# Refining a Minibinder Against an HTH merR-Type Domain-Containing Protein

Target, HTH merR-type domain-containing protein: MAAVPDLRPLEEVAQLVGVHPTTIRYYLRKGWITRHRKPPLVRWQPVDLDEVIELRRRAGLDQPKSRS

Starting binder, the first incumbent: GEEEDDEEDRAEIERTFPSPALRASALDDLDNFREHERVARKSGSPVRRLGRAFADIVAAVRLGNGDEVARPIARILRRRLERFAAQ

Co-folded model of the target and the binder:
Amino acid sequence: MAAVPDLRPLEEVAQLVGVHPTTIRYYLRKGWITRHRKPPLVRWQPVDLDEVIELRRRAGLDQPKSRS
Amino acid sequence: GEEEDDEEDRAEIERTFPSPALRASALDDLDNFREHERVARKSGSPVRRLGRAFADIVAAVRLGNGDEVARPIARILRRRLERFAAQ
């Protein structure tokens, strides 16, 4: 059993991460984050905030600028 | 116009990705970028905002699907960004 997800409305997760809601819907369509509600994808559907943060961290996004 | 650009990009996806699953995934990438185009047009810095979306999408595709998928996606989306900036 993984940690308890921090489920929030999709639009709130988008706002907290600093992206447009369409980005979160895109991650759901790709299967990169867990669905907690069956389609259709709606702005209020529950999304795990920490899962989105970790996905973006692994992609190298939302981190302090790295220059070398 | 826009309809012709969309047809061209879809055709390039079909030529580039032989797998139906990869084509569907690439079409999702294109659809996501098209939504960002619509969002960017309403902003005070349309080209800058779309450029960020471009970088974000390519980085995510590289992570999720690898460089061999990300490279042609980046080519297609960069061309769209250039057309967007020229308008």

Structures and outcomes alike were computed with a structure prediction model, not measured, and may not reflect real binding.

## Round 1: N32V

The mutation N32V, on the binder's helix 2, scored above the incumbent and was carried forward. Asn32 had rested against the target's Tyr26, and Val32 kept that contact. The binder's Ile57, on helix 3, now touched Tyr26 as well. A likely reason is that a greasy side chain suits the face of an aromatic ring better than a polar amide does.

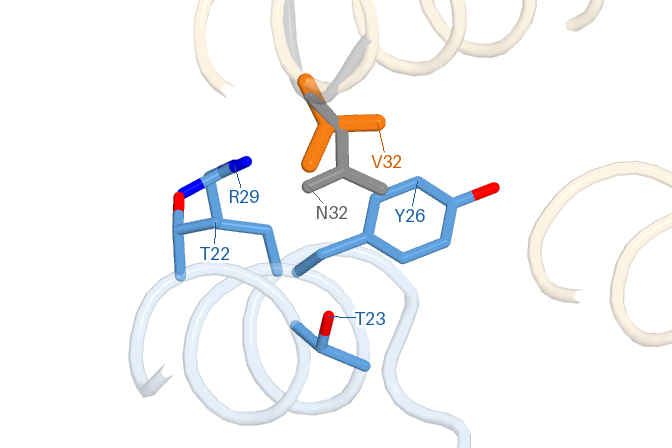
Close-up of N32V with the old side chain in gray, the new one in orange and the target's Thr22, Thr23, Tyr26 and Arg29 in blue. Dashes in these pictures mark polar contacts in a single prediction; some don't hold up in repeat predictions, and the text doesn't count them.

## Round 2: A60M + G64K

Two mutations on the binder's helix 3, A60M and G64K, were made together, and the pair ranked far higher than the incumbent, so both were kept. Ala60 had reached only the target's Trp32. Met60 touched Tyr27, Trp32, Leu55, Arg56 and Ala59, probably because its long, greasy side chain could cover much more surface. Gly64 had made little contact with Trp32, whereas Lys64 lay against it, though close to the target's Arg58, which carries the same charge. The round does not show how much each mutation contributed.

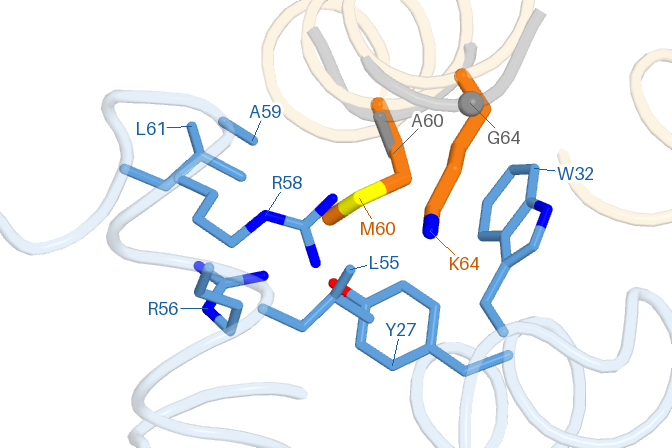
Close-up of A60M and G64K with the target's Tyr27, Trp32, Leu55, Arg56, Arg58, Ala59 and Leu61.

## Round 3: S25N + V39E + A59G

S25N and V39E on helix 2 and A59G on helix 3 were tried together. This trio scored below the incumbent and was dropped. Asn25 kept both of Ser25's hydrogen bonds to the target's Lys30, one of them from the binder's backbone. Glu39 still met the target's His20, as Val39 had. The binder's Asp28 even added a salt bridge with Lys30. The visible loss was at position 59, where Ala59 had touched the target's Leu61 and Gly59, with no side chain to offer, did not. That may have contributed, but the three mutations were not separated.

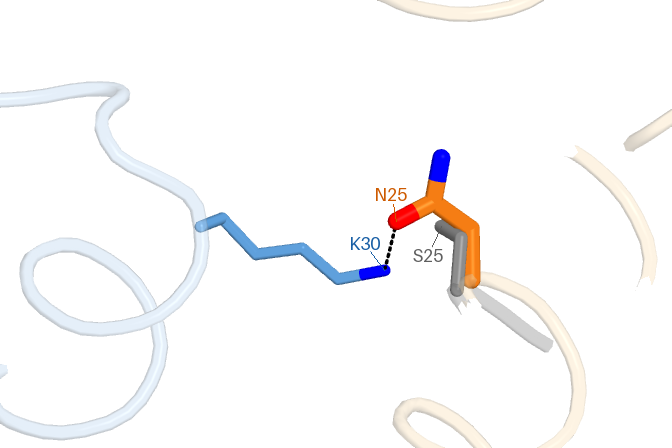
Close-up of S25N with the target's Lys30.

## Round 4: D28S + M60D

D28S on helix 2 and M60D on helix 3 came as a pair, which ranked far lower than the incumbent and was rejected. Asp28 had formed a salt bridge with the target's Arg29, and Met60 had covered Tyr27, Trp32, Leu55, Arg56 and Ala59. The model could not place the new version on the target with any confidence, so its contacts cannot be read. One plausible factor is that Ser28 has no charge to pair with Arg29, but the pair leaves each mutation's share unknown.

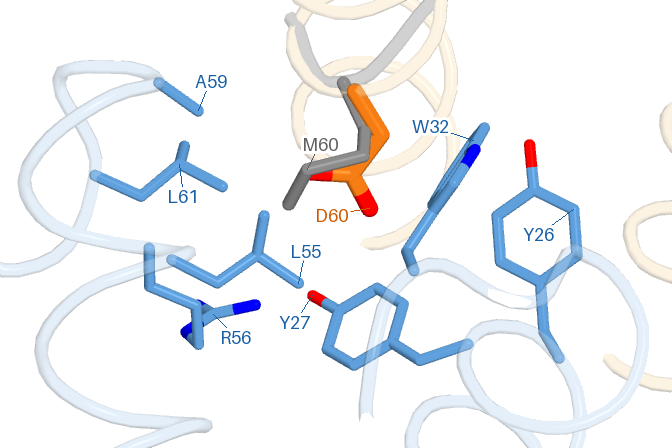
Close-up of M60D, laid onto the earlier design's pose, with the target's Tyr26, Tyr27, Trp32, Leu55, Arg56, Ala59 and Leu61.

## Round 5: D29W + A59I + V61Y

Next came D29W on helix 2 with A59I and V61Y on helix 3. Together they were expected to hurt badly, and the incumbent stood. Asp29 had hydrogen-bonded to the target's Tyr26, rested against it and formed a salt bridge with Lys30. Ala59 had touched Leu61, and Val61 had lain only at the edge of Tyr26. No reliable placement emerged for the triple mutant. Tryptophan carries no negative charge for Lys30, which may be part of the story, though any of the three could be to blame.

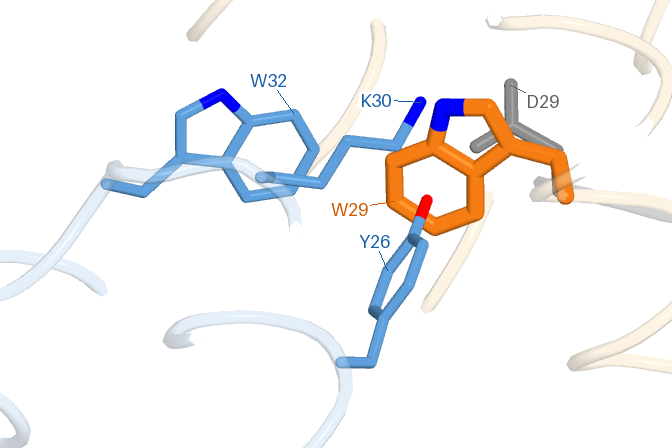
Close-up of D29W, laid onto the earlier design's pose, with the target's Tyr26, Lys30 and Trp32.

## Round 6: S25Y + K64Y

S25Y on helix 2 and K64Y on helix 3 put two tyrosines into the binder at once. The result ranked lower than the incumbent, and neither was kept. On paper the contacts looked richer. Tyr25 kept the backbone hydrogen bond to the target's Lys30, lay against Lys30 and Trp32, and hydrogen-bonded to Trp32. Tyr64 touched Trp32 and Leu55 and no longer placed a positive charge near Arg58. Elsewhere, the binder's Asp28 gained a salt bridge with Lys30, and its Asp56 a hydrogen bond to Tyr27. These contacts do not explain the drop, a reminder that more contacts need not mean a better prediction.

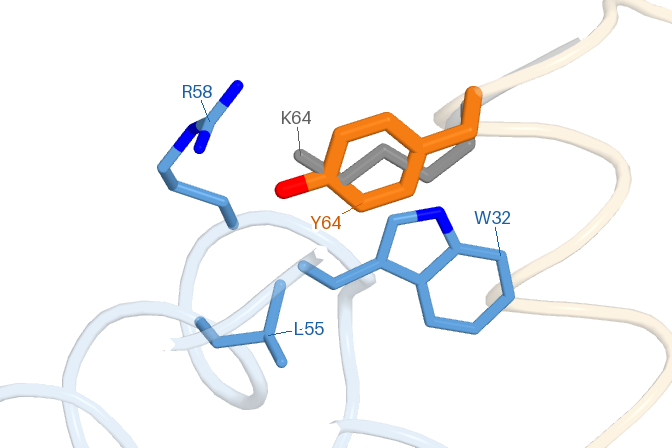
Close-up of K64Y with the target's Trp32, Leu55 and Arg58.

## Round 7: D29K + V39A + A59V

The mutations D29K and V39A, both on helix 2, joined A59V on helix 3. As a set they scored far below the incumbent and went no further. Before the change, Asp29 had engaged the target's Tyr26 and Lys30, Val39 had touched His20, and Ala59 had met Leu61. Afterwards the model gave no trustworthy placement. Lys29 would have set a positive charge where Asp29 had paired with the target's Lys30, a probable source of repulsion, but the other two mutations may also have mattered.

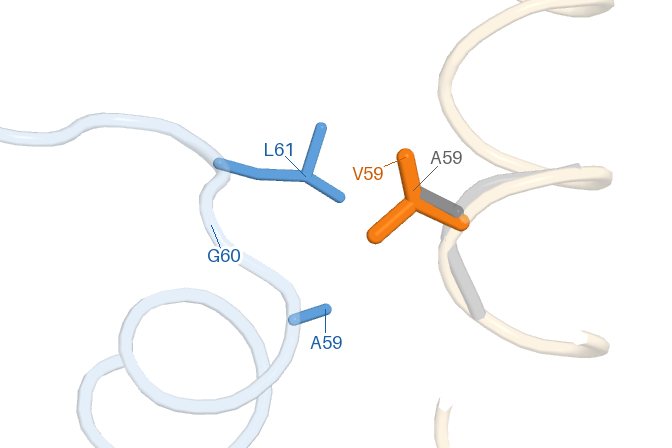
Close-up of A59V, laid onto the earlier design's pose, with the target's Ala59, Gly60 and Leu61.

## Round 8: A21E

A21E, on helix 2, left the ranking about level with the incumbent, so it was not adopted. Ala21 had no lasting contact with the target, and neither did Glu21. The flat result fits a position that lies away from the interface.

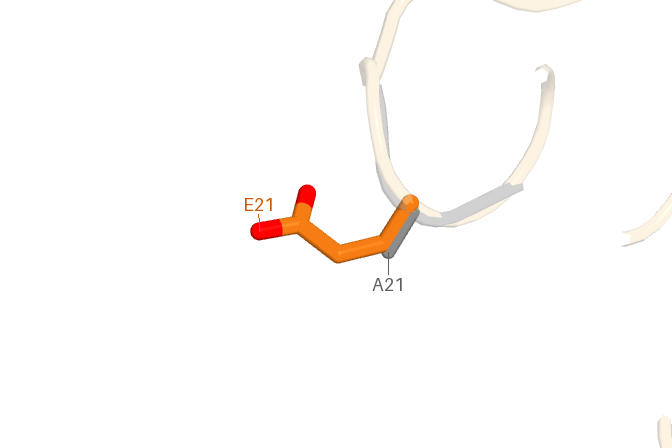
Close-up of A21E, with no target residue near enough to be drawn.

## Round 9: S25Y + L63I

S25Y on helix 2 returned, this time beside L63I on helix 3. The pair ranked far lower than the incumbent and was discarded. Tyr25 kept the backbone hydrogen bond to the target's Lys30 and lay against that residue, but Ser25's second hydrogen bond was gone. Leu63 had touched both Arg58 and Ala59, while Ile63 reached only Ala59. The binder's Lys64 also moved out of range of Arg58's like charge, which should not be harmful in itself. The lost contact with Arg58 may have counted, though S25Y cannot be ruled out.

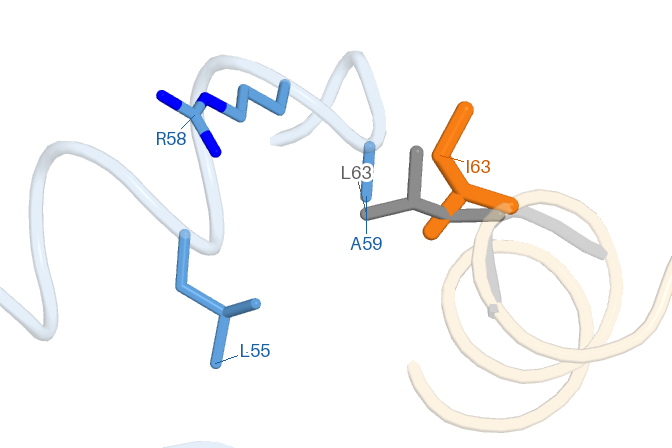
Close-up of L63I with the target's Leu55, Arg58 and Ala59.

## Round 10: D29E + I57N + A59K

D29E on helix 2 was combined with I57N and A59K on helix 3, and the trio was expected to hurt strongly. The incumbent remained. Glu29 reproduced all of Asp29's contacts, with Tyr26 and Lys30 of the target. Asn57 still touched Tyr26, and Lys59 still touched Leu61. The binder's His36 lost its hydrogen bond to Thr23. Asparagine offers Tyr26 a more polar surface than isoleucine, which could have weakened the fit, but the contacts alone do not account for so large a fall.

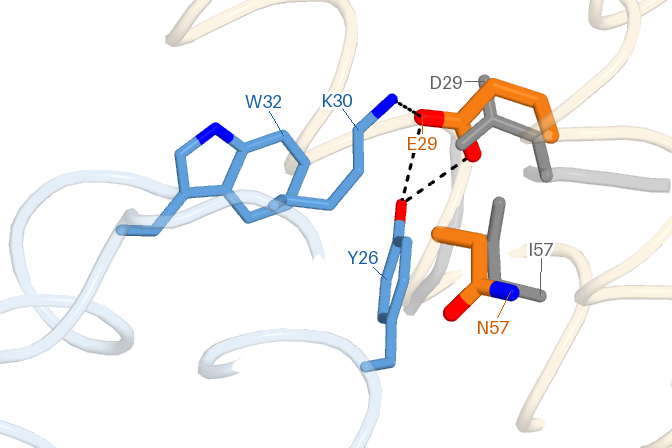
Close-up of D29E and I57N with the target's Tyr26, Lys30 and Trp32.

## Round 11: D28R + A59S + K64I

D28R on helix 2, with A59S and K64I on helix 3, scored far below the incumbent, and all three were dropped. Arg28 still touched the target's Arg29, but the salt bridge Asp28 had made was gone, and two positive charges now sat together. That repulsion is a reasonable suspect. Ser59 held the contact with Leu61, and Ile64 held the one with Trp32, so neither showed an obvious fault, though neither was tested alone.

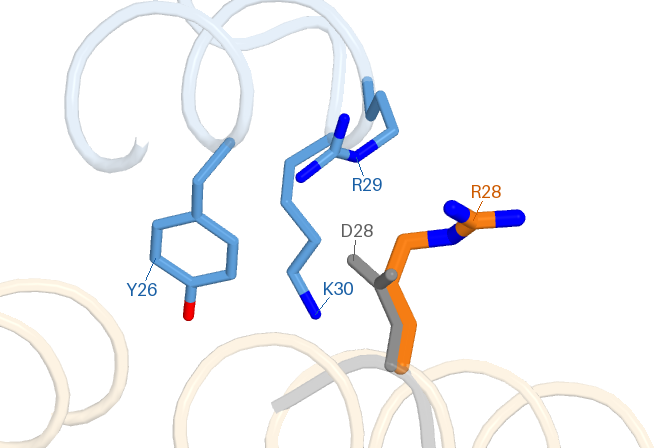
Close-up of D28R with the target's Tyr26, Arg29 and Lys30.

## Round 12: V32L + E35R + D56W

V32L and E35R on helix 2 and D56W on helix 3 were introduced together. They ranked far lower than the incumbent, which was retained. Val32 had rested on the target's Tyr26 and Glu35 on Thr22, while Asp56 had paired with Arg56 and touched Leu61. The model had no dependable placement for the variant. Trp56 could not supply the negative charge that Arg56 had been paired with, a possible cause that the other two mutations obscure.

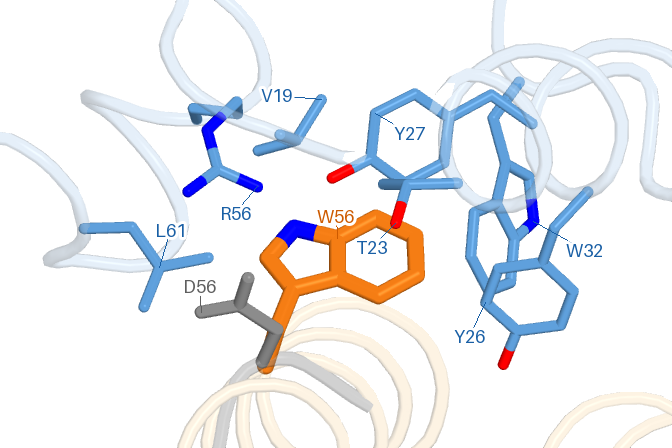
Close-up of D56W, laid onto the earlier design's pose, with the target's Val19, Thr23, Tyr26, Tyr27, Trp32, Arg56 and Leu61.

## Round 13: M60F

M60F, alone on helix 3, was expected to hurt a great deal, and Met60 stayed. This was a clean test of one greasy side chain against another at the spot facing the target's Tyr27, Trp32, Leu55, Arg56 and Ala59. With Phe60, confidence in the binder's placement vanished. Being greasy was evidently not enough here, and phenylalanine's rigid ring may have adapted less well than methionine's flexible chain.

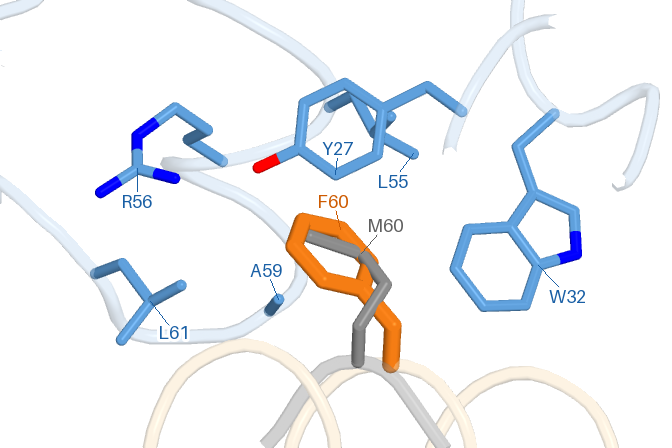
Close-up of M60F with the target's Tyr27, Trp32, Leu55, Arg56, Ala59 and Leu61.

## Round 14: D29Q + D56R + L63V

D29Q on helix 2 joined D56R and L63V on helix 3. The combination scored far below the incumbent and was rejected. Asp29 had served Tyr26 and Lys30, Asp56 had paired with the target's Arg56, and Leu63 had covered Arg58 and Ala59. Again the variant could not be placed with confidence. Arg56 on the binder would have faced Arg56 on the target, so like charges may have contributed, without excluding the other changes.

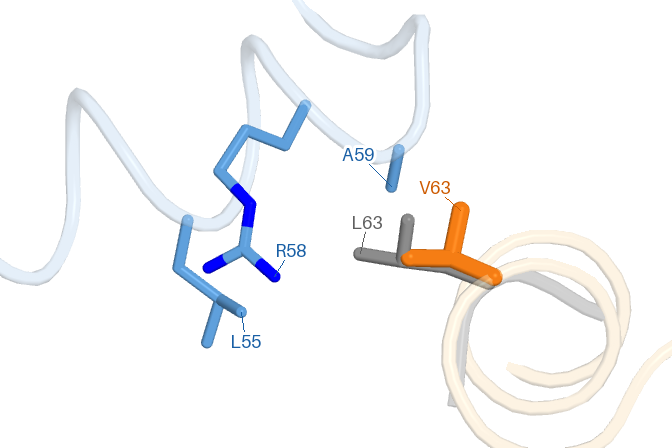
Close-up of L63V, laid onto the earlier design's pose, with the target's Leu55, Arg58 and Ala59.

## Round 15: D28E + R34L + R52A

D28E and R34L on helix 2, together with R52A on helix 3, ranked higher than the incumbent, and all three were carried forward. Glu28 kept the salt bridge with the target's Arg29 and also lay against Arg29 and Lys30, perhaps because its side chain is longer than aspartate's. The binder's Asp56 gained a hydrogen bond to Tyr27. Positions 34 and 52 had no lasting target contact before or after, so their part in the gain, if any, is unclear.

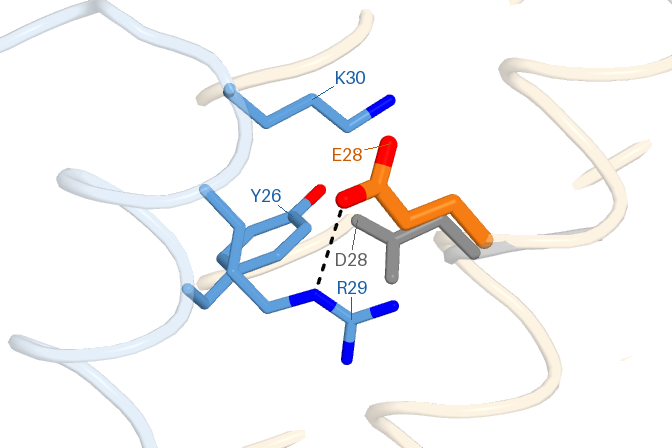
Close-up of D28E with the target's Tyr26, Arg29 and Lys30.

## Round 16: A59Y

A59Y, on helix 3, came out roughly even with the incumbent and was not taken up. Ala59 had touched the target's Leu61, and Tyr59 touched Leu61 and Gly60. The extra contact brought no clear predicted benefit, and the contacts do not say why.

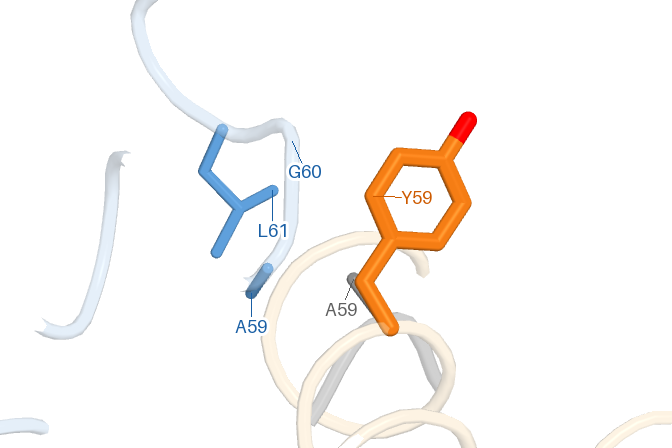
Close-up of A59Y with the target's Ala59, Gly60 and Leu61.

## The Final Design

The best design overall was the incumbent set in round 15, carrying D28E, N32V, R34L, R52A, A60M and G64K. It ranked far higher than the starting binder, and its predicted interface was confident.

Final binder: GEEEDDEEDRAEIERTFPSPALRASALEDLDVFLEHERVARKSGSPVRRLGAAFADIVAMVRLKNGDEVARPIARILRRRLERFAAQ

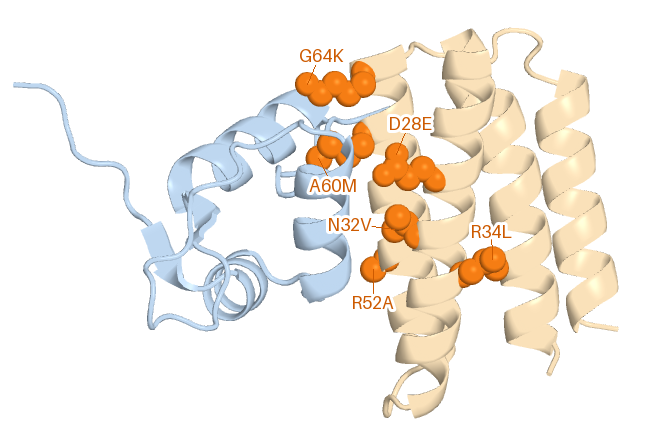
The whole final complex, with the target in pale blue, the binder in pale orange and the side chains that differ from the start as orange spheres.

## What This Target Wants From a Binder

The predictions favor a binder that answers the target's positive charges with acids and covers its aromatic surface with well-shaped greasy side chains.

On helix 2, position 28 favors an acid facing Arg29. Glutamate was in a winning set, while serine and arginine were in losing ones. Aspartate at 29 serves Tyr26 and Lys30, and every set that replaced it fell far behind, even the one with glutamate, though never in isolation. Valine at 32 beat asparagine in a direct test against Tyr26. Serine at 25 is the safer choice, since asparagine and tyrosine appeared only in losing sets.

On helix 3, methionine at 60 is the best-supported choice. It arrived with Lys64 in a large gain, and phenylalanine alone undid the prediction. Aspartate at 56 suits Arg56, leucine at 63 suits Arg58 and Ala59, and a greasy residue at 57 suits Tyr26, but their replacements were all tested in company. Lysine at 64 works beside Trp32 despite Arg58 nearby. Position 59 tolerated tyrosine, so size alone does not rule out a residue there.

The predictions advise against adding positive charge near Arg29, Lys30 or Arg56, and against judging a mutation by its number of contacts.